Engineer: The surface this minibinder covers spans helices, strands and loops of a VRR-NUC domain-containing protein from Burkholderia.

The target's sequence is: MSATPEGKIKAKVKLLLKAFNVYQHWPVLRGEGSPTLDCNACAGGYYFTIETKAEGKRPTARQQITMGEARAAGAFVFVVSDDESLLRLKCYLEILLAPDFRGA

The 69-residue binder starts as: NPLEILSERLKTIQRITFIIQIKALRKLAREARRTGSKRLMAKIVRSFKKAIRIENKLQDAIYDVEDMQ

Modelled complex:
């Protein structure tokens, strides 16, 4: 388990995505390759990407460029940094993936 | 402190904006699911992207105000 504040947020996002049966990929970066946000996800035929940050922190300038490129390609782009932004993500997933999911 | 007040006002706007947007999107999503309309679903997807972008911009504005303190 990550000891960092950002790692705690990642754990909450992972659990939320699992509850919605979202395909999720969390790349392990070694400082090489193309920039990516923390998570690539797919559900209901929609691609979305998620950046997680410790509370009070915002995406870096580099991450903002990546976010813009993802938006231009048609992705949903989320930033999750606290319980409120996590709740907002949950609400969006409920709408996108339909209430029938809750019956399971 | 005027900047703290402004920050709290922006957070209130953020919460209210989210509530309004989510209520509207839930209503549209129920109609799209009921009808099977791909065209309505495409409209919902566009509206979602706008709602998320507005949310992100509000958050950035809140951070900008907090950084002035």
């Amino acid at each position: 388990m990550s000891a960092t504040p950002e790692g705690k947020i990642k754990a909450k996002v992972k659990l939320l995505l699992k509850a919605f049966n979202v395909y999720q990929h969390w790349p392990v970066l070694r400082g090489e390759g193309s920039p990516t946000l923390d998570c690539n996800a797919c559900a209901g035929g929609y691609y979305f990407t998620i950046e997680t940050k410790a509370e009070g922190k915002r995406p870096t300038a580099r991450q903002q460029i990546t976010m813009g490129e993802a938006r231009a390609a048609g992705a949903f782009v989320f930033v999750v940094s606290d319980d409120e932004s996590l709740l907002r993500l949950k609400c969006y997933l409920e709408i996108l993936l339909a209430p029938d999911f809750r019956g399971a | 402190n005027p900047l703290e007040i402004l920050s709290e006002r922006l957070k209130t706007i953020q919460r209210i904006t989210f509530i309004i947007q989510i209520k509207a999107l839930r209503k549209l999503a129920r109609e799209a699911r009921r009808t099977g309309s791909k065209r309505l679903m495409a409209k919902i997807v566009r509206s979602f992207k706008k709602a998320i972008r507005i949310e992100n911009k509000l958050q950035d504005a809140i951070y900008d105000v907090e950084d002035m303190q």

What are the comparisons based on?

Analyst: All the structures and shifts in binding come from computation, with nothing measured. Each mutant is compared with the current lead, initially the starting design.

Engineer: What does K49L do, in the binder's second helix?

Analyst: It is predicted to weaken binding greatly. Lys49 hydrogen-bonds to the backbone of target Gly74 and lies against Gly74 and Phe76. Leucine touches target Tyr46 and Phe76, but its side chain cannot make that bond. The pose shifts and other contacts go, suggesting that the lysine helps position the helix.

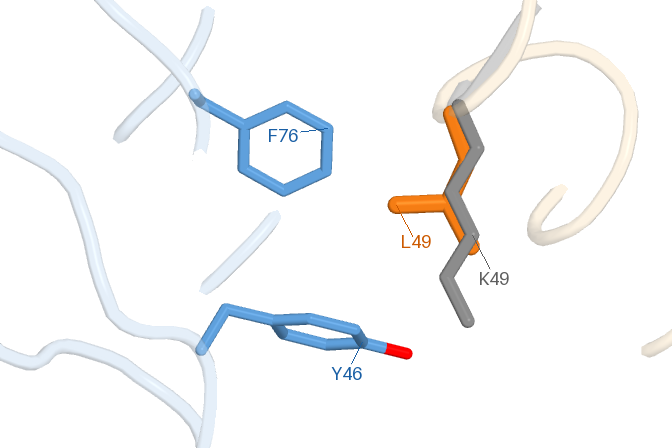
K49L near target Tyr46 and Phe76, with the old binder laid onto the new pose, the old side chain gray, the new one orange and target residues blue. In every panel, a dashed line is a polar contact in that particular model; the description keeps to bonds found in a majority of the models.

Engineer: And D67E, at the end of that helix?

Analyst: Predicted affinity rises, making this the current lead. Both acids form a salt bridge with target Arg58, though glutamate's extra reach may allow better geometry. Binder Glu55 also gains a hydrogen bond to target Tyr92.

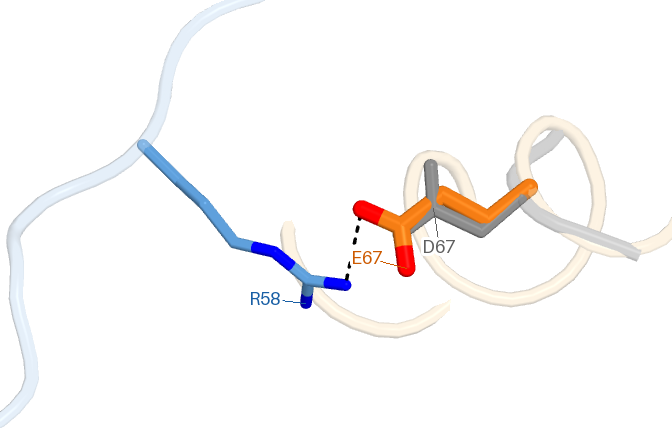
D67E beside target Arg58.

Engineer: How about L25M+D64W?

Analyst: Predicted affinity falls sharply, and the binder cannot be placed reliably. In the current lead, Leu25 on the first helix grazes target Ile95, while Asp64 on the second pairs with target Arg58. Trading that acid for a bulky neutral ring is a plausible cause, but neither swap is tested alone.

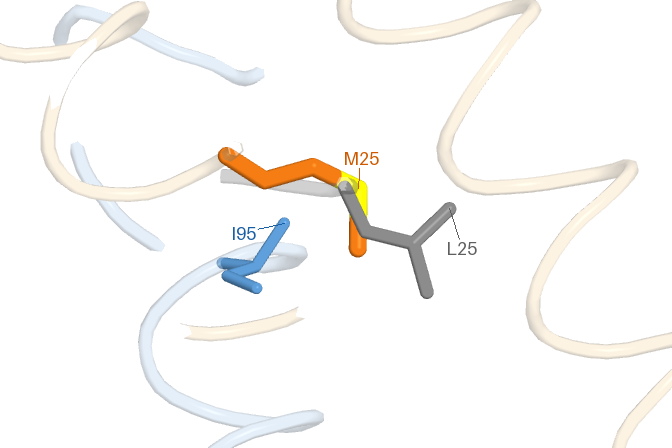
L25M beside target Ile95.

Engineer: What happens with R15K, in the first helix?

Analyst: Expected affinity is about the same, so Arg15 stays. Either side chain makes a salt bridge with target Glu84, so either form of positive charge seems to serve.

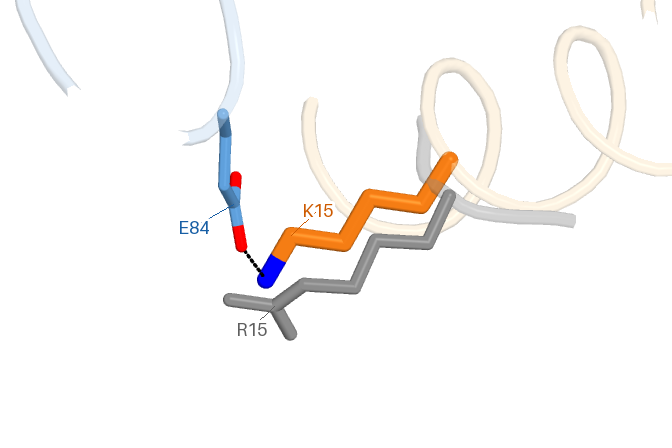
R15K and target Glu84.

Engineer: And next door, Q14T?

Analyst: Predicted binding hardly changes, and the swap is dropped. Binder Gln14 only brushes target Arg88 and threonine makes no lasting contact, so there is probably little to lose.

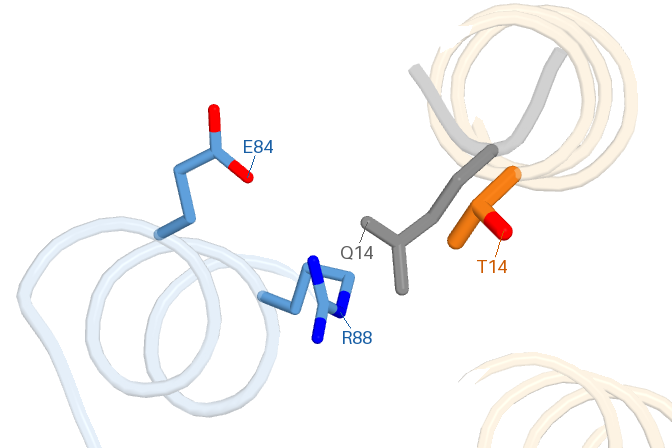
Q14T with target Glu84 and Arg88.

Engineer: What about V45K, in the second helix?

Analyst: Predicted affinity holds level, so Val45 remains. Valine rests on target Tyr46 and Phe76. Lysine leaves Phe76, adds a hydrogen bond to Tyr46 and reaches target Phe101, as does binder Ile44. Binder Glu55 loses its bond to target Tyr92, so gains and losses may cancel.

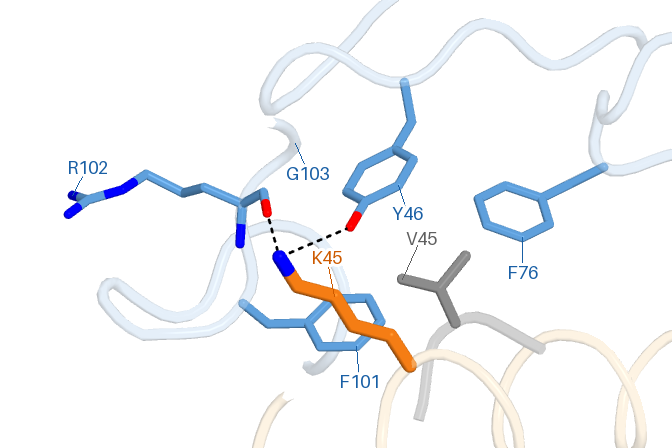
V45K among target residues including Tyr46, Phe76 and Phe101.

Engineer: How does A29R fare, in the first helix?

Analyst: It leaves predicted binding much as it was and is not kept. Alanine skims target Ile95, whereas arginine leans on it and hydrogen-bonds to the backbone of target Glu94. Binder Leu25 and Asp60 gain contacts too, while Glu55 loses its hydrogen bond. The contacts don't explain why these additions bring no benefit.

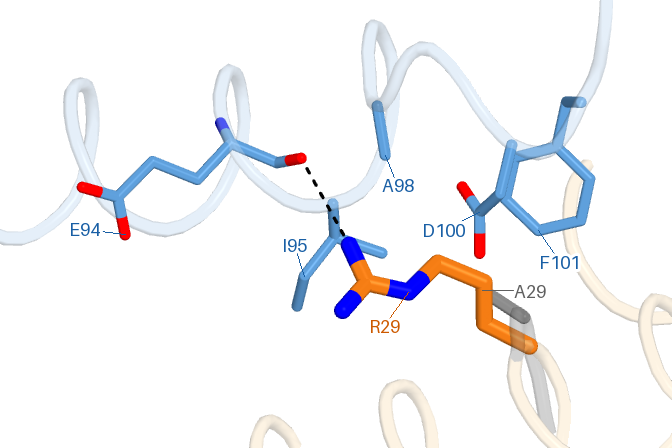
A29R near target Glu94, Ile95 and Ala98.

Engineer: What of R26I+R53D, one swap in each helix?

Analyst: The pair is expected to reduce affinity. Isoleucine touches target Ile95 as Arg26 does, and Asp53 turns a like-charge encounter with target Arg71 into a salt bridge. Binder Gln59 also gains a hydrogen bond to target Arg88. However, binder Ile22 leaves target Cys91, and binder Glu55 and Tyr63 lose hydrogen bonds. Those losses may dominate, though neither swap can be singled out.

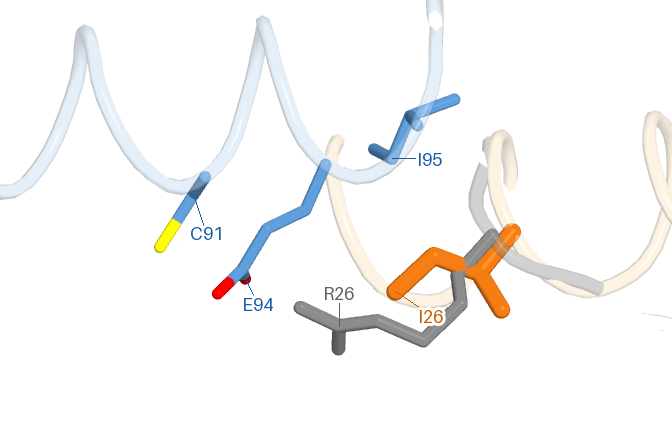
R26I with target Cys91, Glu94 and Ile95.

Engineer: And V45T+N56I, both in the second helix?

Analyst: This mutant is predicted to weaken binding severely, with no dependable bound structure. Threonine brings a hydroxyl where valine meets the rings of target Tyr46 and Phe76. Isoleucine replaces a polar asparagine lying at the edge of target Arg71, Val77 and Val79. Either change in polarity could be responsible.

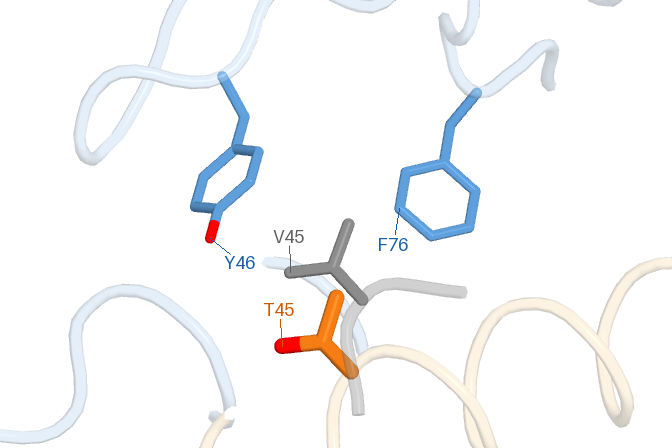
V45T beside target Tyr46 and Phe76.

Engineer: What does I44L+N56D do, in the same helix?

Analyst: It is expected to enhance affinity, and both swaps join D67E in the current lead. Asp56 forms a salt bridge with target Arg71, which neutral asparagine only brushes, while neither residue at binder position 44 holds a steady contact. The bridge is the likelier cause, though it is not isolated. The gain comes despite binder Ile52 leaving target Phe76 and binder Glu55 and Tyr63 losing hydrogen bonds.

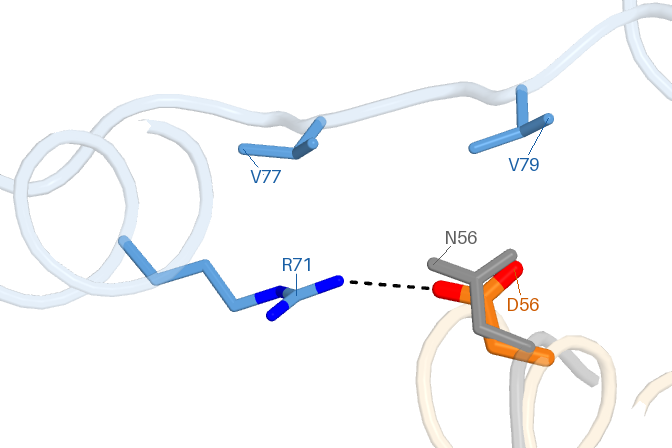
N56D with target Arg71, Val77 and Val79.

Engineer: How about F18G+M41Q?

Analyst: Predicted affinity falls. Phe18, on the binder's first helix, covers target Arg88, Cys91 and Tyr92. Glycine gives up that packing and generally favors helices less. On the second helix, Gln41 meets target Phe101, where methionine grazes target Tyr46. Losing the ring probably matters more, but the swaps come together.

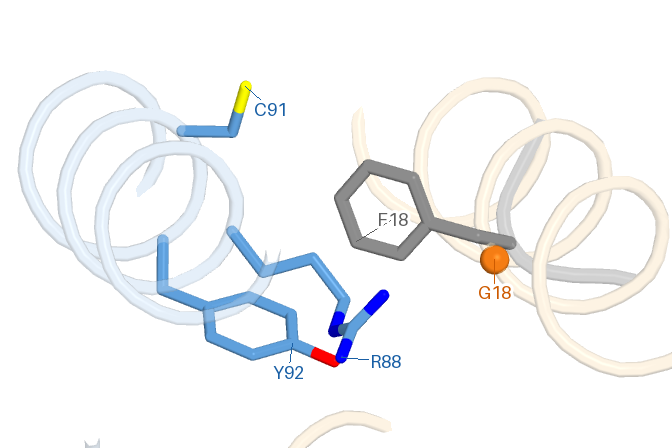
F18G facing target Arg88, Cys91 and Tyr92.

Engineer: And F18T+R53I?

Analyst: That is predicted to weaken binding as well. Thr18 reaches only target Arg88, giving up Cys91 and Tyr92. Ile53 still touches target Arg71 without the like charge, and binder Leu25 settles on target Ile95. The smaller side chain at position 18 is again the suspect, although R53I may contribute.

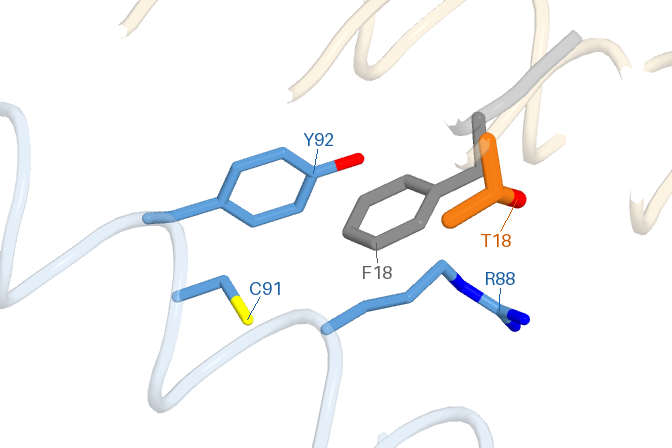
F18T facing target Arg88, Cys91 and Tyr92.

Engineer: What happens with E55W, in the second helix?

Analyst: The swap is expected to reduce affinity. Glu55 lies along target Arg88 and pairs with its charge. Tryptophan contacts target Glu84 and Arg88 but cannot form a salt bridge, and the added packing apparently does not compensate.

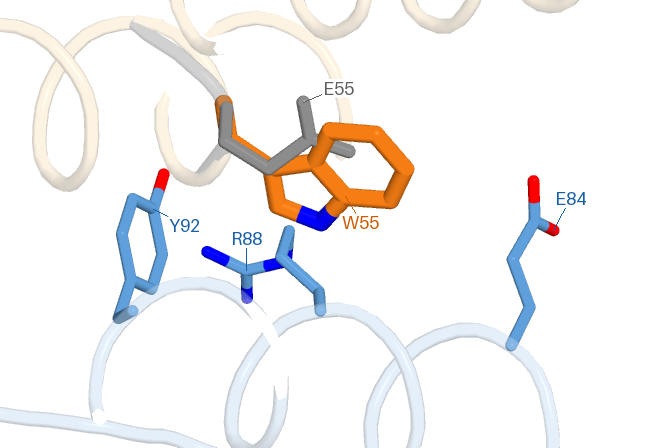
E55W with target Glu84, Arg88 and Tyr92.

Engineer: What about F18I+I22E, in the first helix?

Analyst: Predicted affinity falls here too. Ile18 retains only target Arg88, and Glu22 keeps target Cys91 while losing Tyr92 and Ile95. Binder Arg15 also loses its bridge to target Glu84. Less coverage and a charge on a hydrophobic patch could both hurt.

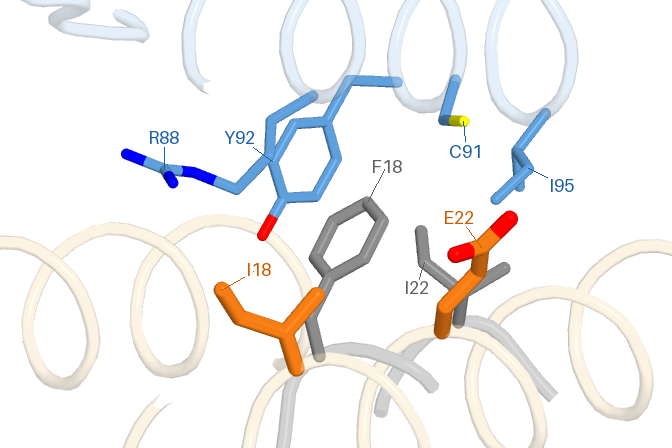
F18I+I22E across target Arg88, Cys91, Tyr92 and Ile95.

Engineer: How does D60E fare, in the second helix?

Analyst: Expected affinity is essentially unchanged, so Asp60 stays. Aspartate scarcely reaches target Arg58, while glutamate makes a salt bridge and a hydrogen bond from its own backbone. With binder Asp64 and Glu67 already nearby, another partner for that arginine may add little.

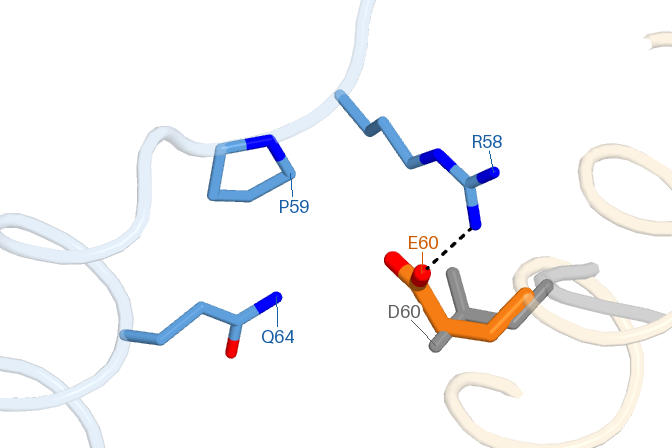
D60E near target Arg58, Pro59 and Gln64.

Engineer: And F48I, in the same helix?

Analyst: It is predicted to strengthen binding and becomes the current lead. Both side chains sit against target Phe76, Tyr92 and Leu96. Around them, binder Leu25, Leu44 and Val45 gain contacts with target Tyr92, Ile95 and Phe76, respectively. The smaller hydrophobic residue may let its neighbors settle closer.

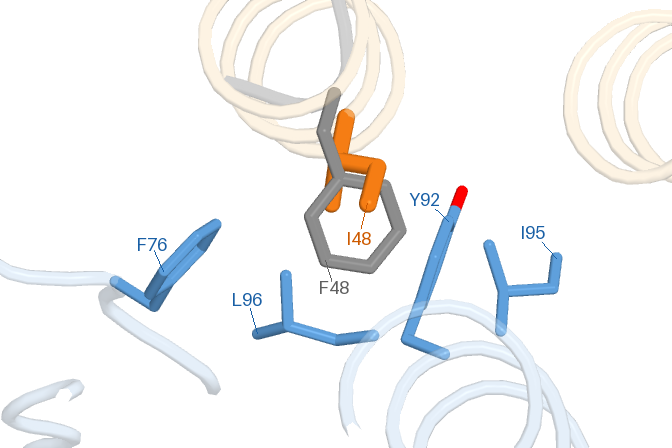
F48I among target Phe76, Tyr92, Ile95 and Leu96.

Engineer: Which design comes out best overall?

Analyst: The one carrying I44L+F48I+N56D+D67E. It is predicted to bind far more strongly than the start, with a confidently modelled interface.

Its sequence is: NPLEILSERLKTIQRITFIIQIKALRKLAREARRTGSKRLMAKLVRSIKKAIRIEDKLQDAIYDVEEMQ

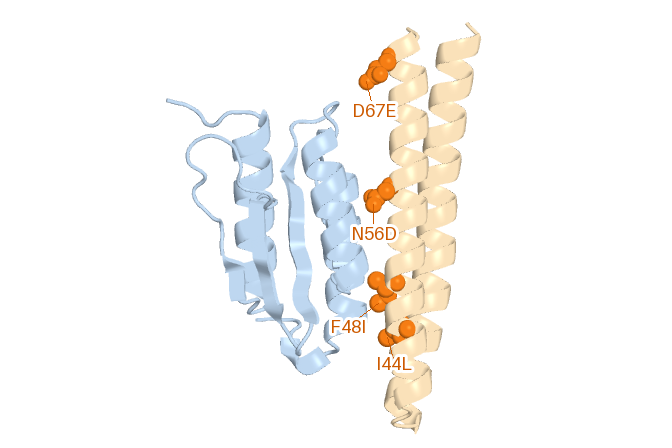
The final complex, with the target pale blue, the binder pale orange and side chains that differ from the start as orange spheres.

Engineer: So what does this target want from a binder?

Analyst: The predictions favor a hydrophobic center with charged partners around it. Binder Phe18 and Ile22 cover the target helix around Cys91, Tyr92 and Ile95, while binder Val45, Ile48 and Ile52 cover the adjoining patch around target Phe76 and Phe78. At position 48, isoleucine is preferred to phenylalanine.

Around that center, they favor acids facing the target's arginines: binder Glu55 for Arg88, Asp56 for Arg71, and Asp60, Asp64 and Glu67 for Arg58. Binder Lys49 supplies a hydrogen bond to the backbone of target Gly74, and either arginine or lysine at position 15 suits target Glu84.

They disfavor leucine at binder position 49 and tryptophan at 55, both of which trade a polar bond for packing. Shrinking Phe18, charging position 22 or putting a bulky ring at 64 also looks unfavorable, though that evidence comes only from paired swaps.